The starting design is a 123-residue nanobody that sits against a helical face of its target, a 4-oxalocrotonate tautomerase domain-containing protein from Candidatus Berkelbacteria. Every structure and binding outcome here comes from prediction, and none has been measured.

The target sequence: MKVFVWIYGMPVLPEKEAYEVLGVLNTSIKNSVARHFVDITADNVKTYIDQHTWSSTQGRIIDVIIDGLPSADEGTEDAVKENVSACIKVIAGKWLPELKKTRVTIRTHEVPA

The starting nanobody: QVQLQESGGGLVQAGGSLRLSCAASGRTLSILSMGWFRQAPGKEREFVTAIRLVDGSANYADSVKGRFTISRDNAKNTAYLQMNSLKPEDTAVYYCAGSPYVPRGRRLDVDYWGQGTQVTVSS

Structure prediction before any mutation:
Amino acid sequence: MKVFVWIYGMPVLPEKEAYEVLGVLNTSIKNSVARHFVDITADNVKTYIDQHTWSSTQGRIIDVIIDGLPSADEGTEDAVKENVSACIKVIAGKWLPELKKTRVTIRTHEVPA
Amino acid sequence: QVQLQESGGGLVQAGGSLRLSCAASGRTLSILSMGWFRQAPGKEREFVTAIRLVDGSANYADSVKGRFTISRDNAKNTAYLQMNSLKPEDTAVYYCAGSPYVPRGRRLDVDYWGQGTQVTVSS
């Protein structure tokens, strides 16, 4: 089973720091998602981070789409959303001074057998 | 690996105050919350407080609300627990906790524990 996490709106990080910061972010997000589902390991979670130069007078919005999760109760989905948002803010926050919002959308595909 | 070093425990008279510190070192970039648990003799380890590093918001057990205050210094990777109006029932070993997850109410999934520091409150 594969789960995909797409992260949009991230700034371009300096090359010197990008490897470590994005690596820690990737690992932390994979673990945050996988810990709530018995049949999902971190290796089943693929994270894609889209970086680009951002210019806005309205502040920065980070959009996260998590696709392919099994159905779960609202408490579990809320825990996933909150932890993923905190990962971004804590790990990458140094480069997000104008962060207005982190939006996390979960798309489920099937009911577990 | 993350290491947690605690300090500030000791003996204090009822009504007194203590301040505990917990410094995190090692691979701390993924720590999202820090907190304190305690264990009195003959009891299970129980949640005392936790603070979210992202915004400094904190949760407290009902038994310590209004008397204990958790704070953090993100630049130093350190959490502090100010304990005021101490009571004999606060006597316990206090454990610093570090977590790659945010707390949910009075629950925190803890990955890293300190060694514990004894707090003894005499009458």

Residues are numbered sequentially along each chain, not by an antibody scheme. In the binder's CDR1, Leu29 rests on target Val24 and Ile91, and Leu32 on target Ala86, Cys87 and Val90. In CDR2, Arg52 forms a salt bridge with target Glu82, while Val54 lies against target Lys89 and Val90. In CDR3, Pro100 and Val102 make backbone hydrogen bonds to target Asn83, Val102 touches target Glu82, and Tyr101 leans on target Arg35 and Asn83. Binder Asp109 both packs against that arginine and pairs with its charge. Each trial mutates the template, meaning the best design so far, and all mutations are in the binder.

What does Tyr101Asp do in CDR3?

The predicted effect is strongly negative. The tyrosine lies against target Arg35 and Asn83, whereas the aspartate variant cannot be placed with confidence. A negative charge near an arginine may look attractive, but it probably cannot replace the packing surface of a larger side chain.

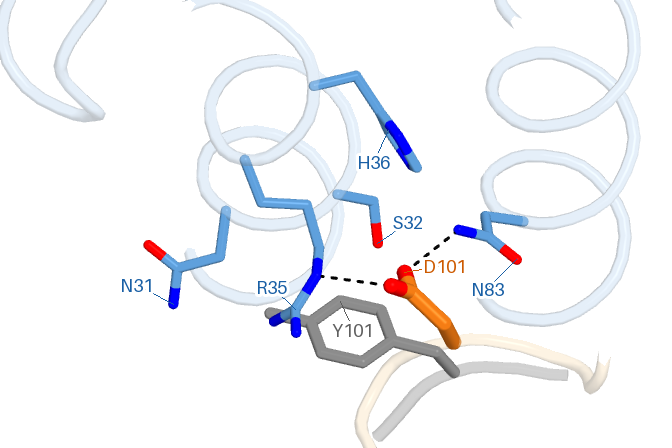
Tyr101Asp is shown near target Arg35 and Asn83, with the old side chain gray, the new one orange and target residues blue. Only one of the repeated predictions is pictured each time, with dashes for its possible hydrogen bonds; the description keeps to bonds found in a majority of the models.

How does Val54Thr/Tyr101Asn fare?

Predicted affinity is far lower. Small polar side chains replace the valine on target Lys89 and Val90 and the tyrosine on target Arg35 and Asn83, and no reliable pose emerges. Lost nonpolar contact is a plausible cause, though neither mutation can be singled out.

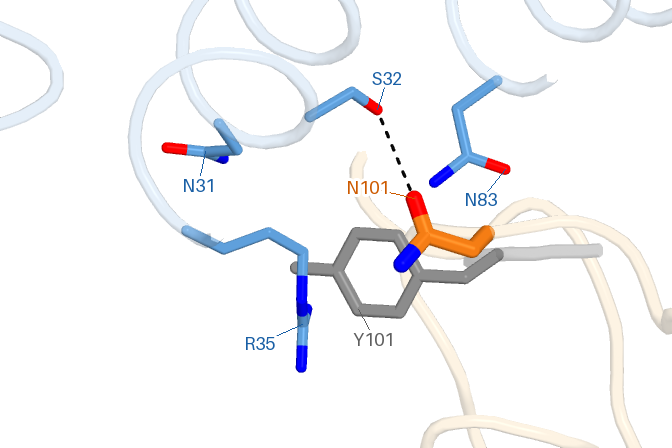
Tyr101Asn appears with target Asn31, Ser32, Arg35 and Asn83.

What follows from Arg104Gly, further along CDR3?

A large predicted loss follows. The arginine only brushes target Gly75, Asp78, Ala79 and Glu82, yet with glycine the model finds no convincing placement. Such light contacts hardly explain the result; glycine may also make the loop too flexible.

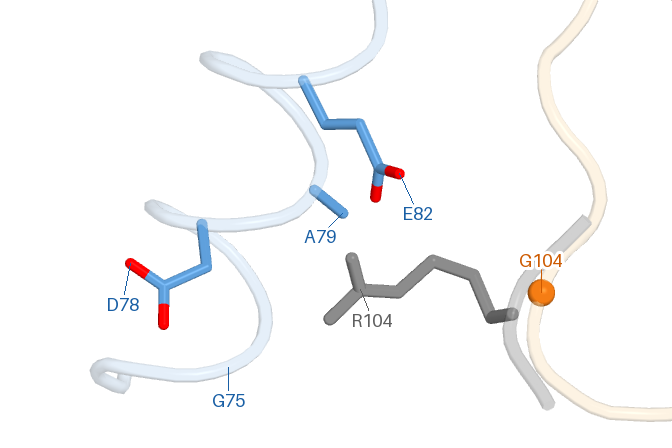
Arg104Gly is drawn beside target Gly75, Asp78, Ala79 and Glu82.

What happens with Asp55Asn/Tyr101Met?

Predicted affinity increases, and this design becomes the template. Methionine keeps the tyrosine's contacts with target Arg35 and Asn83 and adds target Ser32. Nearby, binder Val102 now packs against target Asn83, and binder Asp111 gains a salt bridge to target Arg35, while binder Asp109 keeps its own bridge but loses its packing there.

A flexible, nonpolar chain may fit this spot better than a rigid ring. Binder position 55 has no lasting target contact before or after, but the mutations arrive together, so the credit cannot be assigned to either.

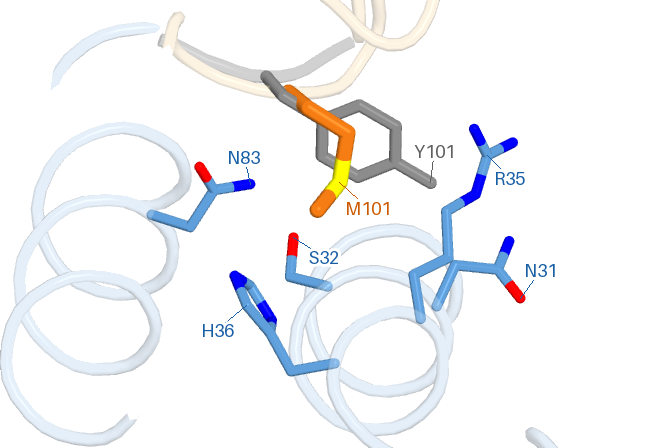
Tyr101Met is shown among target Ser32, Arg35, His36 and Asn83.

How does the new template respond to Leu32Ser in CDR1?

It is much less likely to bind, by the model. Leucine covers target Ala86, Cys87 and Val90, and the serine variant has no dependable pose. Serine is presumably too small and polar for this hydrophobic patch.

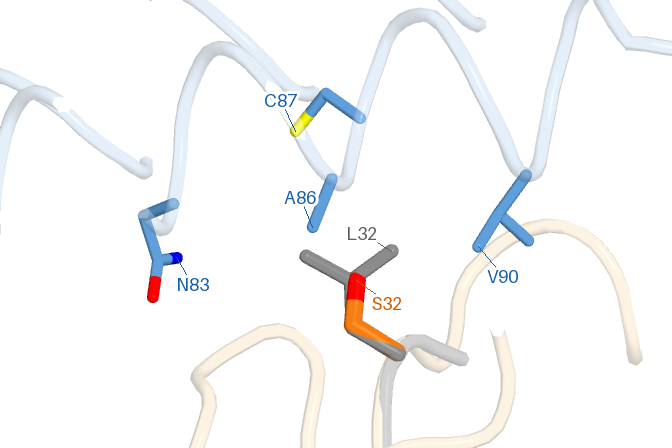
Leu32Ser is laid onto the earlier design's pose, beside target Ala86, Cys87 and Val90.

What about Leu29Ile, in the same loop?

Predicted affinity is essentially unchanged, and the template keeps its leucine. Both residues touch target Val24 and Ile91, which suggests that this site tolerates different branching when size and hydrophobicity are preserved.

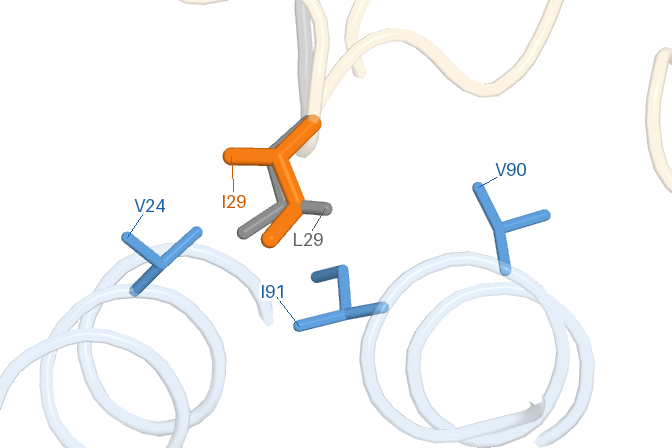
Leu29Ile appears next to target Val24, Val90 and Ile91.

What is the effect of Arg52Leu in CDR2?

The predicted effect is negative. Leucine cannot form the arginine's salt bridge with target Glu82, and the binder adopts a different pose, with the leucine on target Val90 and Ile91. The charge pair may therefore help set the binder's orientation.

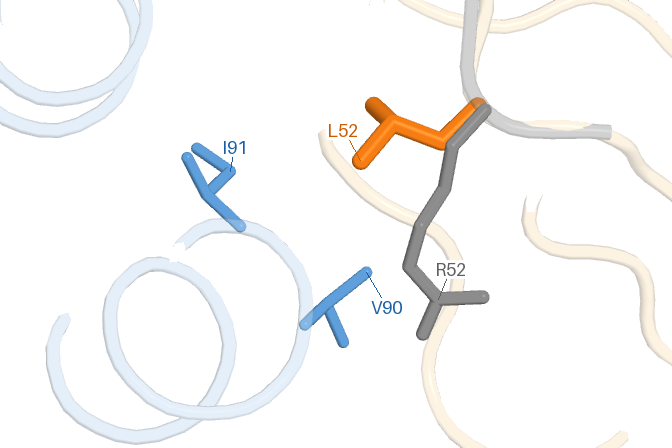
Arg52Leu is shown with target Val90 and Ile91, the old binder laid onto the new pose.

How does Arg104Asn compare with the template?

Its predicted affinity is lower. In the current template the arginine rests on target Ala79, while asparagine makes no consistent contact. The backbone hydrogen bond from binder Pro100 to target Asn83 also disappears, so a shorter side chain may unsettle the neighboring stretch of loop.

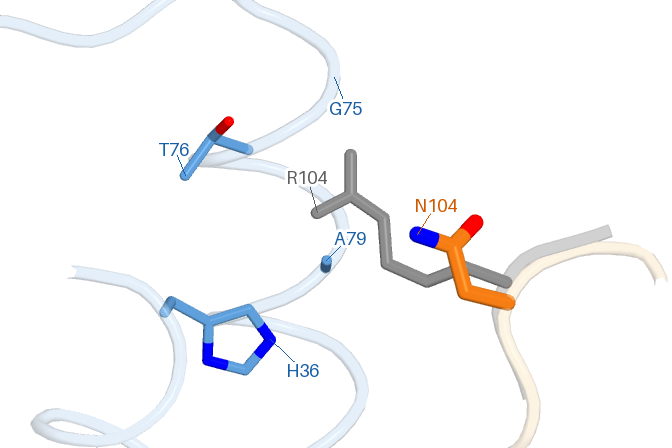
Arg104Asn is drawn near target Gly75, Thr76 and Ala79.

What comes of lengthening an acidic side chain with Asp111Glu?

The trial gives a predicted loss. Either residue forms a salt bridge with target Arg35, but with glutamate, binder Leu29 loses contact with target Ile91. Accommodating the extra methylene may shift the binder enough to loosen packing elsewhere.

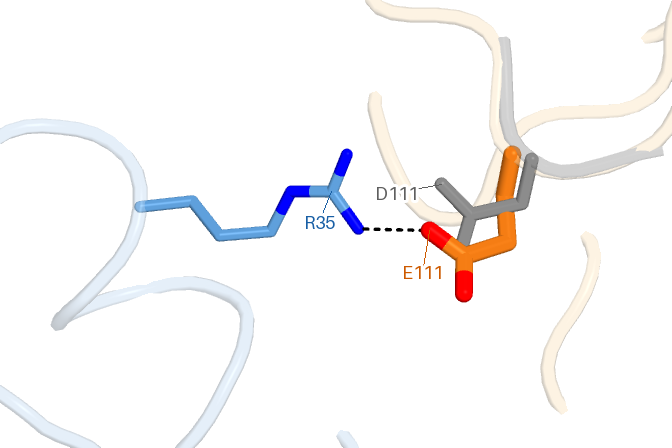
Asp111Glu is shown with target Arg35.

Where does Val102Leu/Arg104Trp lead?

Predicted affinity decreases sharply. Leucine preserves the valine's contacts with target Glu82 and Asn83, including the backbone hydrogen bond, and also reaches target Ala86. Tryptophan gives up the arginine's contact with target Ala79 and merely grazes target Thr76. In addition, binder Leu29 leaves target Ile91, and binder Pro100 loses its bond to target Asn83. The added bulk may disturb how the loop sits, though the share of each mutation is unknown.

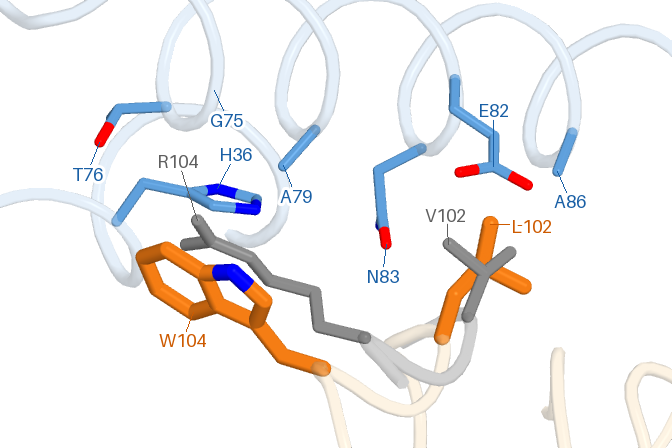
Val102Leu/Arg104Trp appears with target Thr76, Ala79, Glu82, Asn83 and Ala86.

What does reversing a charge with Arg104Asp do?

It brings a large predicted loss. As with asparagine, the contact with target Ala79 goes, along with binder Pro100's hydrogen bond to target Asn83. Aspartate is similar in size to asparagine but fares worse, perhaps because it is repelled by target Asp78 and Glu82.

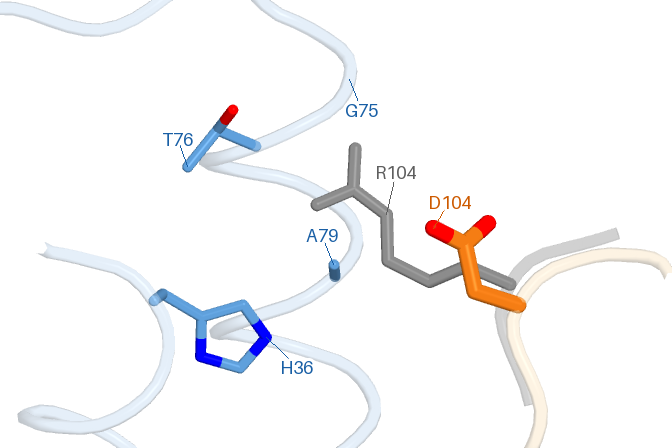
Arg104Asp is pictured beside target His36, Gly75, Thr76 and Ala79.

How does Arg52Asn turn out?

By the model, this variant is far less likely to bind. The salt bridge to target Glu82 is no longer possible, and the binder's placement becomes uncertain. Asparagine is polar, but like leucine it lacks the reach and positive charge that this position seems to need.

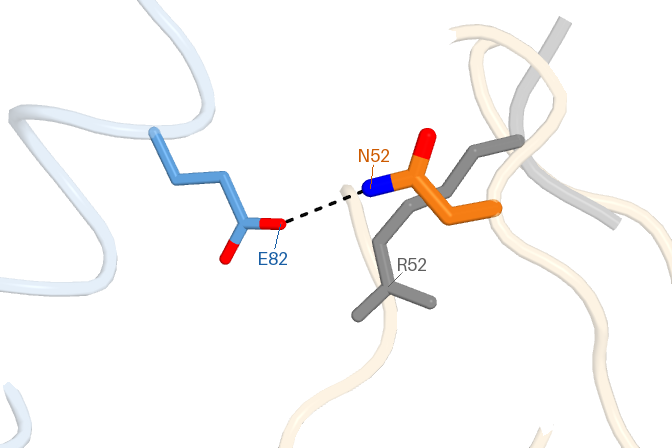
Arg52Asn is drawn with target Glu82.

What happens when Leu29Phe puts a ring in CDR1?

Predicted affinity decreases. Phenylalanine retains the leucine's contact with target Val24 but not with target Ile91, and binder Val54 comes away from target Val90. Since isoleucine is tolerated here, the ring's size or flat shape is the likely difficulty.

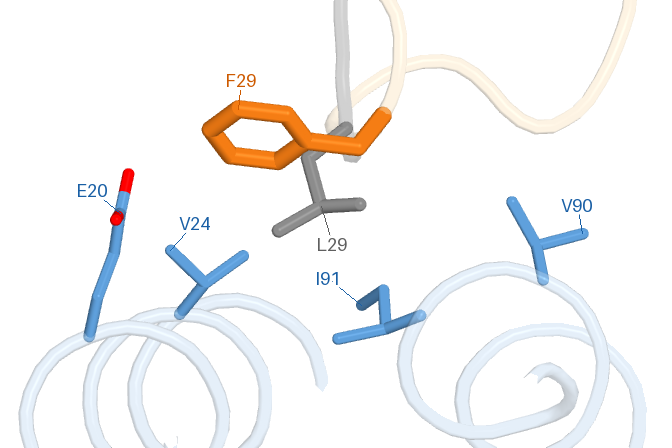
Leu29Phe is shown among target Glu20, Val24, Val90 and Ile91.

What is the outcome of Asp109Ala/Asp111Glu?

The predicted effect is strongly negative. Both aspartates pair with target Arg35 in the template; glutamate maintains its bridge, but alanine has no stable contact. Binder Leu29 also loses target Ile91, and binder Pro100 its hydrogen bond to target Asn83. The loss exceeds that of Asp111Glu alone, suggesting that the charge at binder position 109 matters, at least alongside that glutamate.

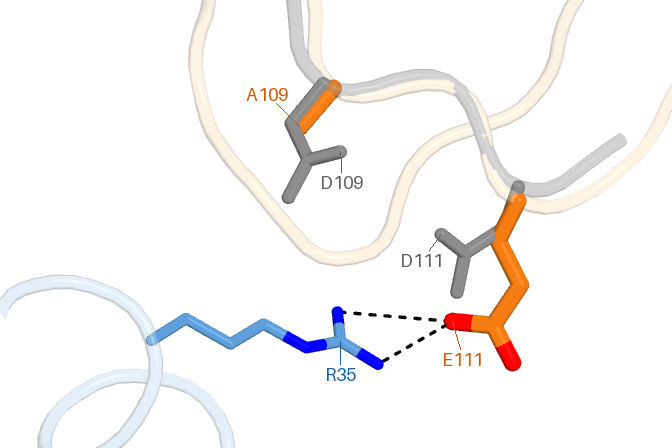
Asp109Ala/Asp111Glu appears with target Arg35.

How does Val54Ile affect the design?

Predicted affinity is lower. Isoleucine lies against target Lys89 and Val90 just as valine does, so the contacts do not explain the difference.

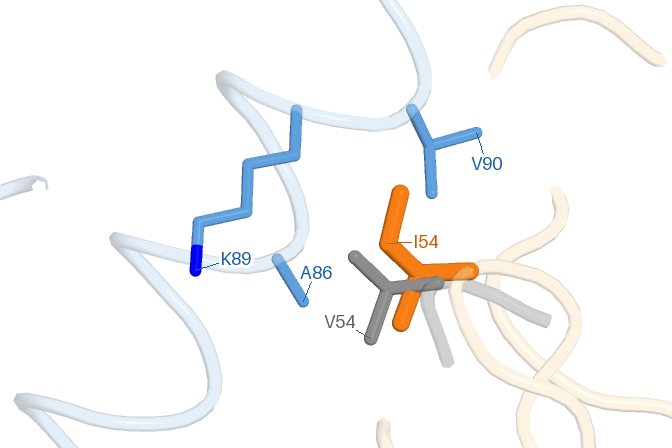
Val54Ile is drawn next to target Ala86, Lys89 and Val90.

What about exchanging one basic residue for another with Arg104Lys?

The result is a predicted loss. Lysine only skims target Thr76 and does not reproduce the arginine's packing on target Ala79. Positive charge alone seems insufficient, and arginine's broad, flat guanidinium group may suit this surface better.

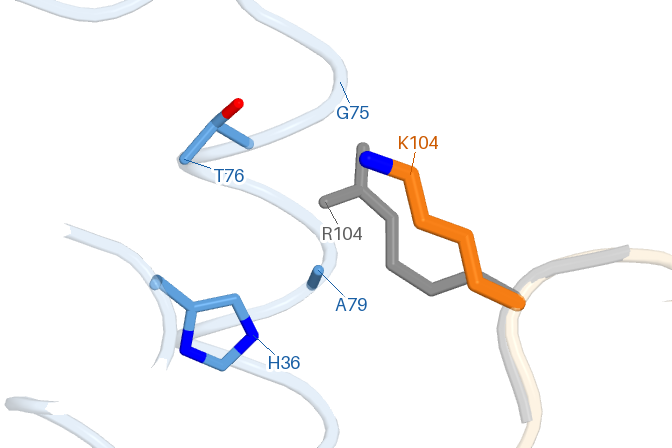
Arg104Lys is shown near target Gly75, Thr76 and Ala79.

What does Val54Leu/Asp111Tyr bring?

It makes binding much less likely, by the model. The template's valine touches target Lys89 and Val90 and its aspartate pairs with target Arg35, whereas the variant has no trustworthy pose. Added bulk, the missing charge or both could be responsible.

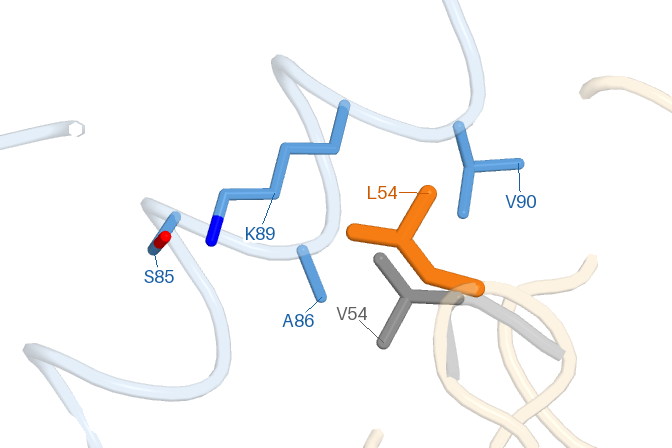
Val54Leu is laid onto the earlier design's pose, near target Ser85, Ala86, Lys89 and Val90.

And Val54Leu on its own?

The predicted effect is negative, though less so than for the pair, which implies that Asp111Tyr adds to that loss. Leucine keeps target Lys89 and Val90 and gains target Ala86, but binder Leu29 lifts off target Val24 and Ile91. The larger side chain seems to gain local contact at the expense of CDR1.

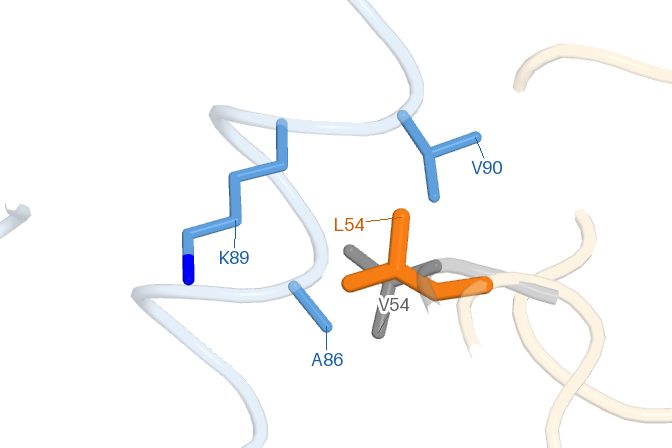
Val54Leu appears beside target Ala86, Lys89 and Val90.

What does Leu53Ile do at the neighboring position?

It gives a predicted gain and is carried into the template. Leucine has no persistent contact with the target, whereas isoleucine settles against target Val90, and binder Val54 now reaches target Ala86 as well. Branching closer to the backbone probably places nonpolar surface where the helix can meet it.

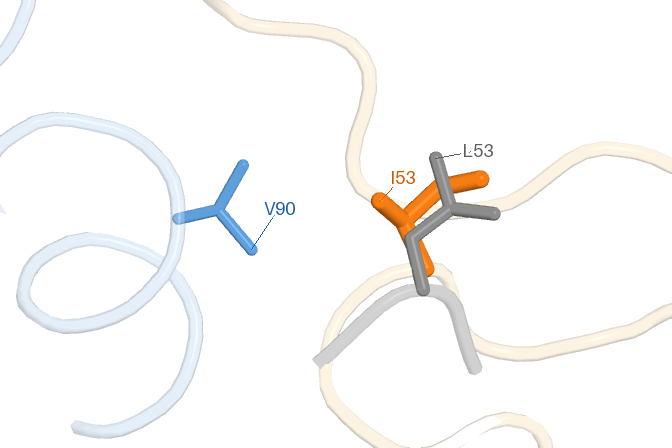
Leu53Ile is shown with target Val90.

Which design is best overall?

It is the nanobody carrying Leu53Ile/Asp55Asn/Tyr101Met. Its predicted affinity is far higher than that of the starting design, although confidence in the modelled interface is only moderate.

Its sequence: QVQLQESGGGLVQAGGSLRLSCAASGRTLSILSMGWFRQAPGKEREFVTAIRIVNGSANYADSVKGRFTISRDNAKNTAYLQMNSLKPEDTAVYYCAGSPMVPRGRRLDVDYWGQGTQVTVSS

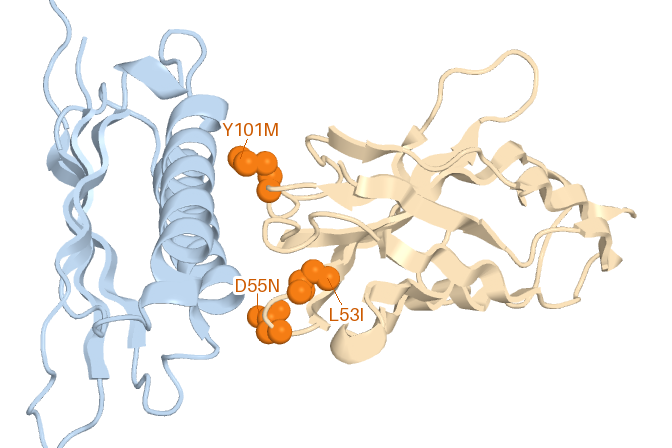
The whole final complex is shown with the target pale blue, the binder pale orange and the side chains of Leu53Ile/Asp55Asn/Tyr101Met as orange spheres.

What does this target want from a binder?

The predictions favor closely fitted aliphatic side chains over the hydrophobic patch formed by target Val24, Ala86, Cys87, Val90 and Ile91. In the binder, that means leucine or isoleucine at 29, leucine at 32, isoleucine at 53 and valine at 54. In CDR3, they favor a design with flexible, nonpolar Met101 across target Ser32, Arg35 and Asn83, and with the backbone of binder Val102 hydrogen-bonded to that asparagine.

Around this packing, they favor specific charged residues. Binder Arg52 pairs with target Glu82, and binder Asp109 and Asp111 both pair with target Arg35. Binder Arg104, which in the final model lies on target Thr76 and Ala79 and hydrogen-bonds to the threonine, outperforms every replacement tried.

The predictions disfavor small polar residues at binder positions 32 and 101, extra bulk at 29 and 54, loss of charge at 52, and especially glycine or aspartate at 104. Even conservative mutations such as Asp111Glu and Arg104Lys lower predicted affinity, so length and shape appear to matter along with charge.